The target was a polyketide cyclase/dehydrase from Mycobacteriales.

Target sequence: MFTISETPPKNPFAQAAIVISTKHSFDAPAADVFRALDSDLAWRWLAPTCGVDYLEPADNGAPRGVGMVREMGSVRRPLRWFWRQREVFTGYEANRALAYYASHGSWPLLRLWAENYRLEPTSDTSCTLRWKVAMTPTIVGRLPLHWTEPALRLAFTIGIRPGLRRLTRQLAATH

Starting minibinder sequence: MYDYDIEVEEDEDYRTYDIDVPGEFDLFFIVDDEDGNFDGTIYVIRDGGRTLDEEEFEEFEEFLEELEEEIEERR

In silico complex, binder last:
Amino acid sequence: MFTISETPPKNPFAQAAIVISTKHSFDAPAADVFRALDSDLAWRWLAPTCGVDYLEPADNGAPRGVGMVREMGSVRRPLRWFWRQREVFTGYEANRALAYYASHGSWPLLRLWAENYRLEPTSDTSCTLRWKVAMTPTIVGRLPLHWTEPALRLAFTIGIRPGLRRLTRQLAATH
Amino acid sequence: MYDYDIEVEEDEDYRTYDIDVPGEFDLFFIVDDEDGNFDGTIYVIRDGGRTLDEEEFEEFEEFLEELEEEIEERR
Repeated sequence: MFTISETPPKNPFAQAAIVISTKHSFDAPAADVFRALDSDLAWRWLAPTCGVDYLEPADNGAPRGVGMVREMGSVRRPLRWFWRQREVFTGYEANRALAYYASHGSWPLLRLWAENYRLEPTSDTSCTLRWKVAMTPTIVGRLPLHWTEPALRLAFTIGIRPGLRRLTRQLAATH
Repeated sequence: MYDYDIEVEEDEDYRTYDIDVPGEFDLFFIVDDEDGNFDGTIYVIRDGGRTLDEEEFEEFEEFLEELEEEIEERR
């Protein structure tokens, strides 16, 4: 795997070339949404082959928390060898917030990747998720804006929107 | 405070707001109209990738909040 960041970036959202901020409301408790982001079954809602492996516990020795290391990506071979991202957690508040940066990835395409999640309960059975991504591709500073916008619209259309809709349906099915 | 222009594109399932802040950055919001909630994705593309200091970052975050409120009013 290739190195993206050796140390935690101080404020990735102030330095990234691209920031993606997604807001989505759920008819589900914040704890249920948080489990979709941090559990043995996390991220399986995003795509059929997606999943996570927890590699190291938190700095204080707890199973979850700041300093824990996770790899996200394909969980099935041979794709497991070609699509993986190693994540180091910089923020963790159970059922409310988590944050991490990518230390390593399968490809030398990124100089920065960080994510921040916040869940705000709106009732005992509802919440709002704010999902932020900060990224700096190795070459995006050399591409015109009109090339970047279609790619981001495609990522929304085939990734973000369908993924969040699948999660919404899965959470509704458990009630 | 930033000077900006907003252009709207309507699609069958969602609406896109294109915001141009000359010399600083370009944004677009994709708002899903299906449930009447603001289920939107904001894409911010910052030319040159310069780092904002703390004051600039706070101003930027406030600007995004103002834009979200304005887009909500336009729904």

All structures and outcomes described here were computed by a model, and none was measured experimentally.

The first variant changed binder aspartate 18 to tyrosine and aspartate 39 to asparagine, and our model estimated that the pair boosted binding. On the binder's second strand, Asp18 had sat near the like-charged target Glu149, whereas Tyr18 rested against it and hydrogen-bonded to both it and target Arg153. Loop residue 39 kept its contacts with target His24 and Ser25. Relief of repulsion was a plausible cause, although neither edit was tried alone. This variant became the baseline.

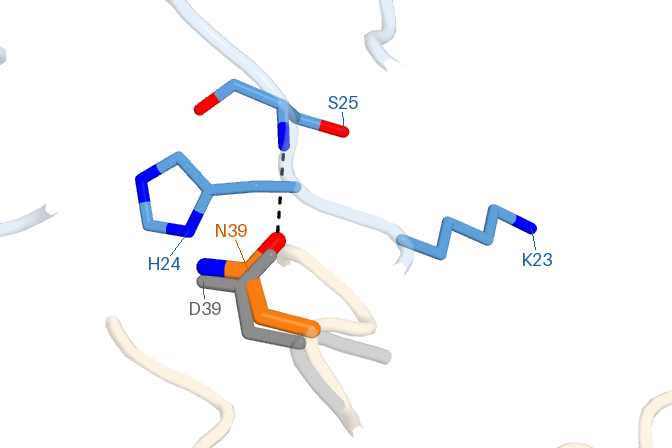
Aspartate 39 to asparagine, with the old side chain in gray, the new one in orange, and target Lys23, His24 and Ser25 in blue. Here and below, any dashes link polar atoms that lie close in one sampled model; the text goes by what most predictions agree on, which may be fewer bonds.

The tyrosine 43 to phenylalanine variant was built from this baseline and was predicted to be the stronger binder. The ring, on the binder's fourth strand, stayed against target Ile20, Leu152 and Phe156 and now also reached Ile160. This nonpolar patch apparently suited a ring without a hydroxyl, a group that is costly to bury. The edit was carried forward.

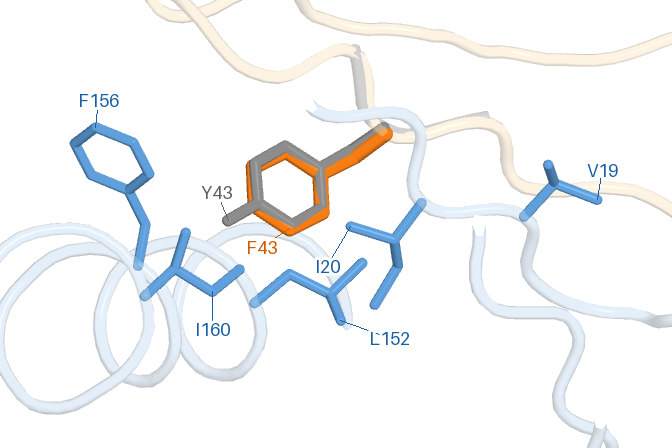
Tyrosine 43 to phenylalanine, with target Ile20, Leu152, Phe156 and Ile160.

A variant combining phenylalanine 28 to lysine, phenylalanine 38 to leucine and threonine 41 to asparagine was expected to come out far behind the baseline if tested. Binder Phe28 had lain against target Glu149 and Leu152, Phe38 had grazed target Lys23, and Thr41 had hydrogen-bonded to target Thr22 while contacting Phe156. The model could not place the variant reliably, so no new contacts explained the loss.

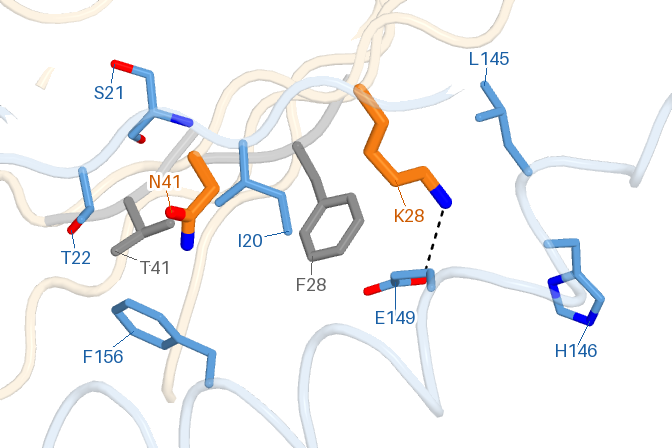
Threonine 41 to asparagine and phenylalanine 28 to lysine, with target Thr22, Glu149 and Phe156.

With aspartate 53 to serine, the binder's predicted engagement with the target was preserved. Neither side chain made a lasting target contact from this loop position, and the baseline was kept.

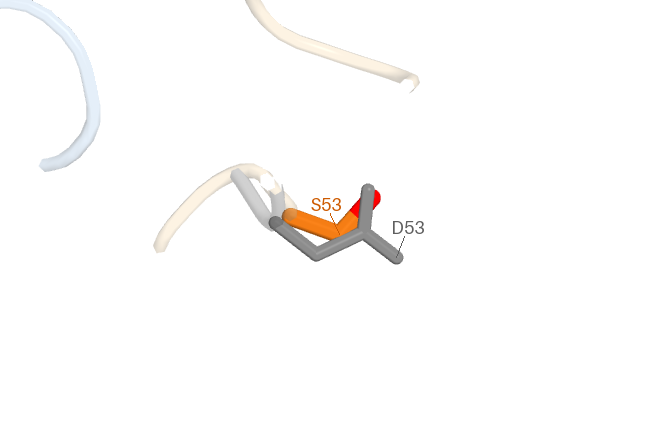
Aspartate 53 to serine, with no target residue near enough to be drawn.

The binder was next changed by phenylalanine 28 to tryptophan, with no net effect on modelled binding. The larger ring on the third strand still met target Glu149 but left Leu152, and a salt bridge from binder Asp26 to target Arg142 disappeared. Extra aromatic bulk seemed to offer nothing here and was not adopted.

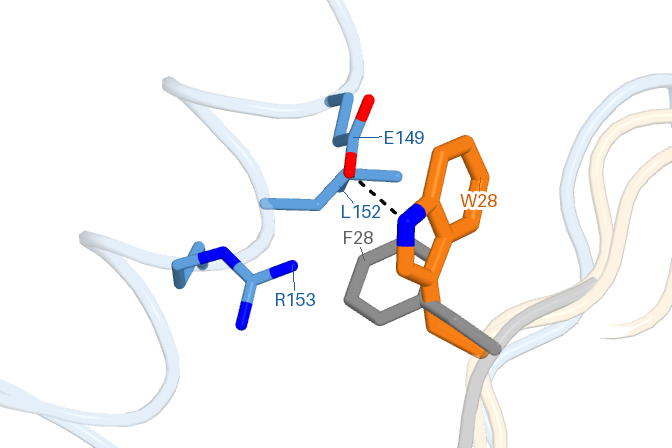
Phenylalanine 28 to tryptophan, with target Glu149, Leu152 and Arg153.

The binder bearing phenylalanine 43 to tyrosine and arginine 50 to phenylalanine greatly underperformed the baseline in the predictions. The restored tyrosine hydrogen-bonded to the backbone of target Leu152 but lost Ile160, while binder loop residue 50 only skimmed the target before and after. This agreed with the earlier preference for Phe43, although the edit at position 50 may have added to the drop.

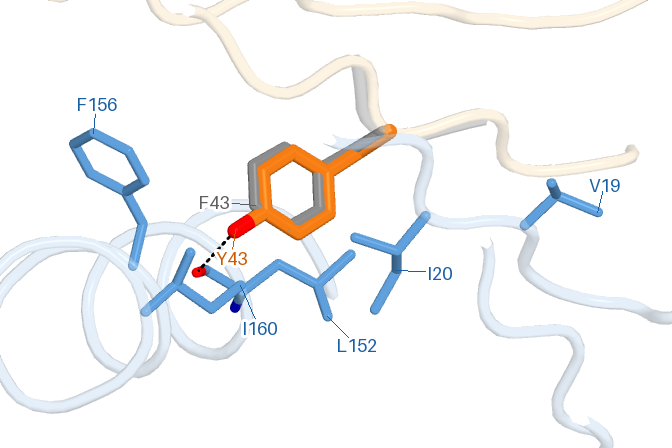
Phenylalanine 43 to tyrosine, with target Ile20, Leu152, Phe156 and Ile160.

Our model estimated that phenylalanine 28 to methionine, phenylalanine 43 to asparagine and phenylalanine 57 to methionine together sharply diminished binding. Binder Met28 traded target Leu152 for Leu145, and Met57, on the binder's helix, kept target Phe13 and Ala14 but lost Asn11. The small, polar Asn43 made no stable target contact. Vacating the nonpolar patch was probably costly, but its share could not be separated.

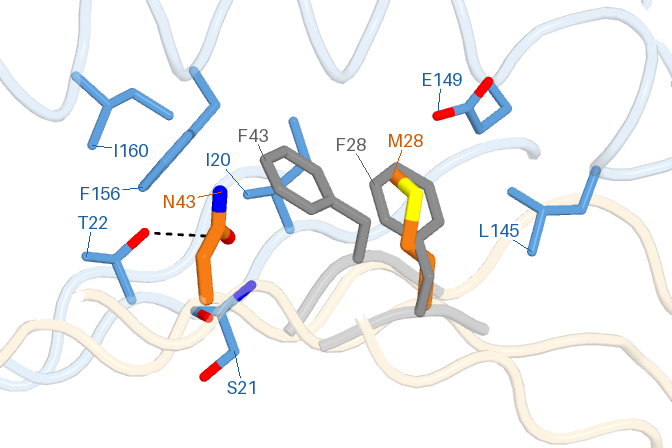
Phenylalanine 43 to asparagine and phenylalanine 28 to methionine, with the old binder laid onto the new pose beside target Ile20, Leu145, Glu149 and Phe156.

The variant with arginine 46 to isoleucine and aspartate 47 to valine was computed to be a much weaker binder than the baseline. On the fourth strand, Arg46 had hydrogen-bonded to the backbone of target Phe13, Ala14 and Ala16 and paired, backbone to backbone, with Ala17. Ile46 made none of these bonds, and binder loop residue 47 remained marginal. The end of the strand pairing may have loosened, through either edit or both.

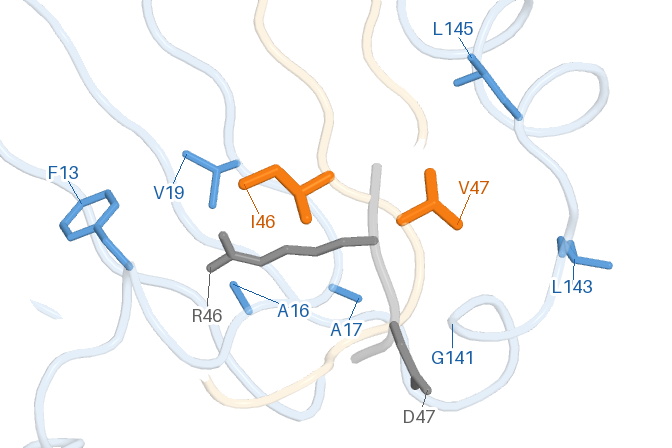
Arginine 46 to isoleucine and aspartate 47 to valine, with target Phe13, Ala16, Ala17 and Leu145.

If tested, phenylalanine 28 to methionine with aspartate 47 to glutamate was expected to finish level with the baseline. The flexible, nonpolar Met28 covered target Glu149 and Leu152 as the ring had, and added Arg153. Binder Glu47 gave up only faint contacts with target Gly141 and Arg142. Neither edit was retained.

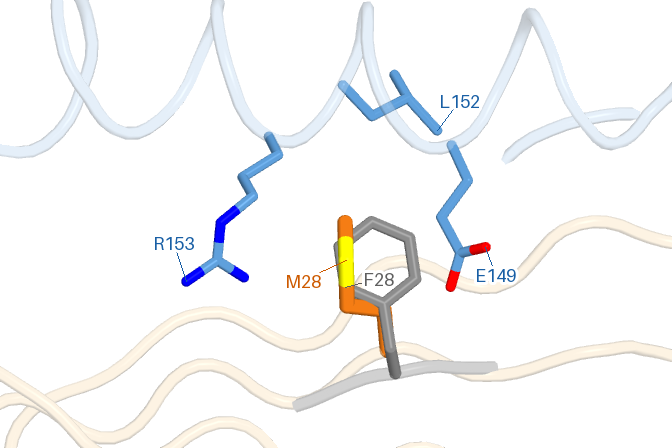
Phenylalanine 28 to methionine, with target Glu149, Leu152 and Arg153.

When the binder took on arginine 46 to leucine, its modelled engagement was preserved. Leu46 lost the hydrogen bonds to target Phe13, Ala14 and Ala16 but kept both packing and backbone pairing with Ala17. Set beside the Ile46 variant, this suggested that the pairing mattered more than the arginine's side-chain bonds. The baseline kept Arg46.

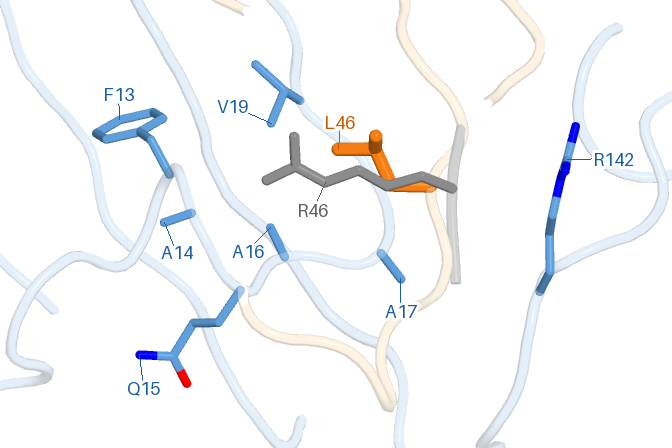
Arginine 46 to leucine, with target Phe13, Ala14, Ala16 and Ala17.

The binder was then changed by isoleucine 45 to phenylalanine, phenylalanine 60 to isoleucine and glutamate 68 to proline, and severe impairment was predicted. Ile45 had fitted against target Thr148 and Leu152, Phe60 had brushed target Phe13, and Glu68 had formed a salt bridge with target Arg130. No dependable bound structure emerged, so crowding at position 45 and disruption of the binder's helix by proline remained conjectures.

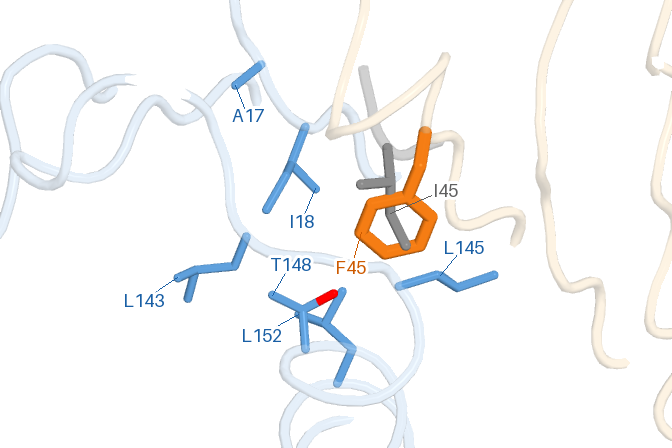
Isoleucine 45 to phenylalanine, with target Leu145, Thr148 and Leu152.

The binder bearing aspartate 35 to asparagine, glycine 40 to tyrosine and leucine 64 to glutamate was predicted to outperform the baseline. On the fourth strand, Gly40 had offered only a backbone hydrogen bond to target Lys23. Tyr40 kept it, lay against that lysine and hydrogen-bonded to target Arg130, while binder Phe38 gained a backbone bond to Lys23. Binder Asn35 stayed clear of the interface, and Glu64 lightly touched target Ser21 and Lys132. The contacts pointed toward the tyrosine, though no variant isolated it. All three edits entered the baseline.

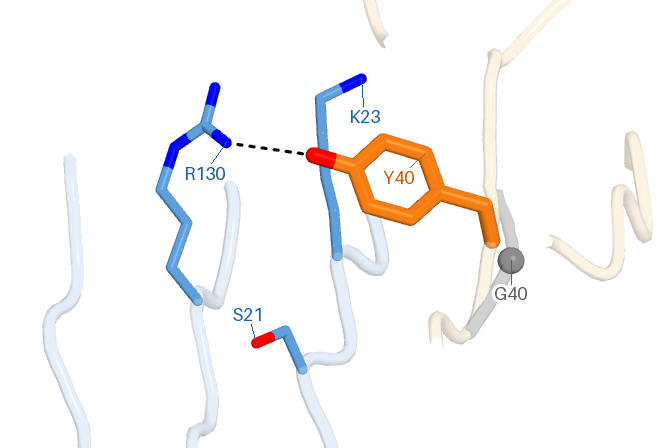
Glycine 40 to tyrosine, with target Ser21, Lys23 and Arg130.

Our model estimated that phenylalanine 28 to glutamate left binding essentially unchanged. Where the ring had rested on target Glu149, Glu28 placed a like charge beside it, but also formed a salt bridge with target Arg153. Attraction and repulsion may have offset each other, and the edit was not kept.

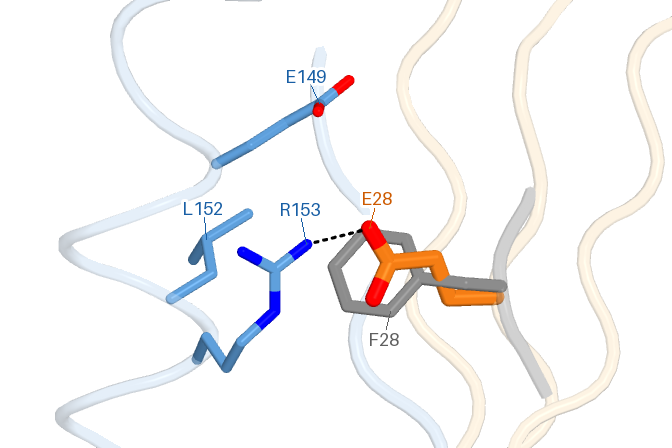
Phenylalanine 28 to glutamate, with target Glu149, Leu152 and Arg153.

The variant built with phenylalanine 38 to methionine and phenylalanine 57 to glutamine was predicted to be by far the weaker binder. Met38 retained the backbone bond to target Lys23. Gln57, however, kept target Ala14 while losing Asn11 and Phe13, and the salt bridge from binder Glu68 to target Arg130 vanished. The aromatic ring may have helped seat the binder's helix, although a cost at position 38 was not excluded.

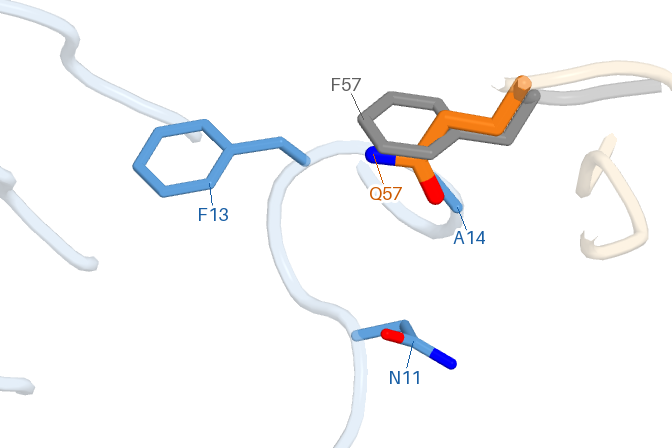
Phenylalanine 57 to glutamine, with target Asn11, Phe13 and Ala14.

Aspartate 26 to proline with phenylalanine 43 to tyrosine was expected to fall far behind the baseline. On the third strand, Pro26 still touched target Leu145, but the binder shifted as a whole, and Tyr43 left target Ile20, Leu152 and Phe156 for Val19. Because tyrosine had occupied that patch in earlier designs, the hydroxyl alone seemed unlikely to explain the shift, and proline may have distorted its strand.

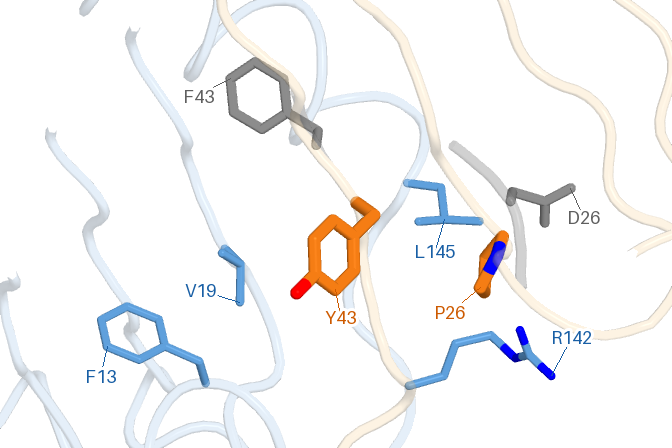
Phenylalanine 43 to tyrosine and aspartate 26 to proline, with the old binder laid onto the new pose beside target Val19 and Leu145.

With phenylalanine 38 to arginine and arginine 50 to methionine, the binder's computed engagement was heavily impaired. Arg38 lost the backbone bond to target Lys23, and neighbouring binder Asn37 lost target Ser25. Binder residue 50 remained peripheral. The loop leading into the fourth strand may have been unsettled, but neither edit was examined separately.

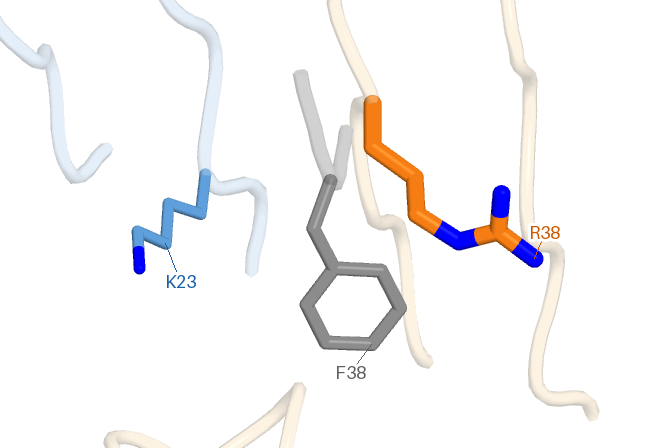
Phenylalanine 38 to arginine, with target Lys23.

The binder was changed by tyrosine 14 to phenylalanine, and no net effect on binding was predicted. This loop residue lost its hydrogen bonds to target Arg153 and Thr157 while staying against Phe156, so the hydroxyl appeared dispensable. The baseline was unchanged.

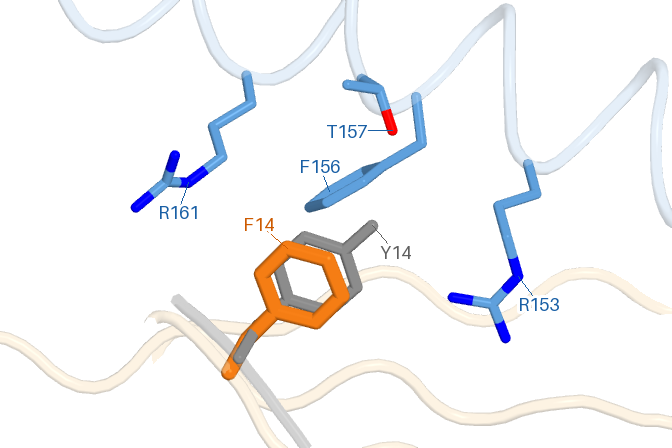
Tyrosine 14 to phenylalanine, with target Arg153, Phe156 and Thr157.

The best design overall carried Tyr18, Asn35, Asn39, Tyr40, Phe43 and Glu64, and was predicted to bind far better than the starting design, with a confidently modelled interface.

Final sequence: MYDYDIEVEEDEDYRTYYIDVPGEFDLFFIVDDENGNFNYTIFVIRDGGRTLDEEEFEEFEEFEEELEEEIEERR

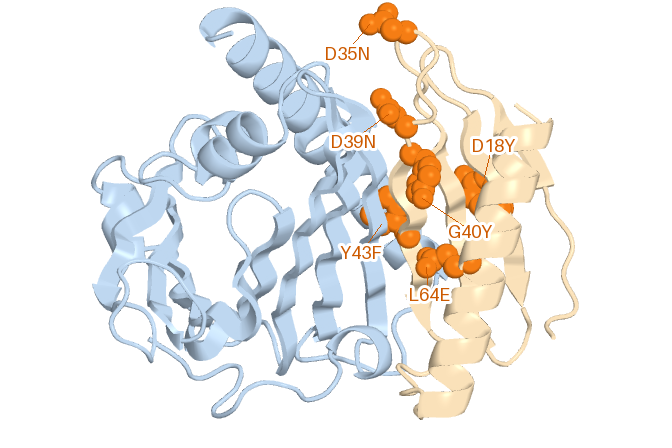
The whole final complex, with the target in pale blue, the binder in pale orange and side chains that differ from the start as orange spheres.

Taken together, the predictions favored a binder whose fourth strand paired with the target's strand, with binder positions 40, 42, 44 and 46 making backbone hydrogen bonds to target Lys23, Ser21, Val19 and Ala17, respectively. The clearest side-chain preference was for phenylalanine at binder position 43, against target Ile20, Leu152 and Phe156. Evidence from combined edits also favored tyrosine at 40, reaching target Lys23 and Arg130, and tyrosine rather than an acid at 18, beside target Glu149 and Arg153. With the same caution, it favored keeping aromatic Phe57 against target Phe13, along with binder Phe38, the small hydrogen-bonding Thr41 and the aliphatic Ile45.

Other binder positions were more forgiving: 28 accepted tryptophan, methionine or glutamate, 46 accepted leucine, 14 accepted phenylalanine and 53 accepted serine, all without predicted gain. The predictions disfavored polar groups at position 43 and variants that lost backbone bonds at either end of the paired strand. Variants that put proline into the binder's third strand or helix, or replaced its Arg50, also fared poorly, although always in the company of other edits.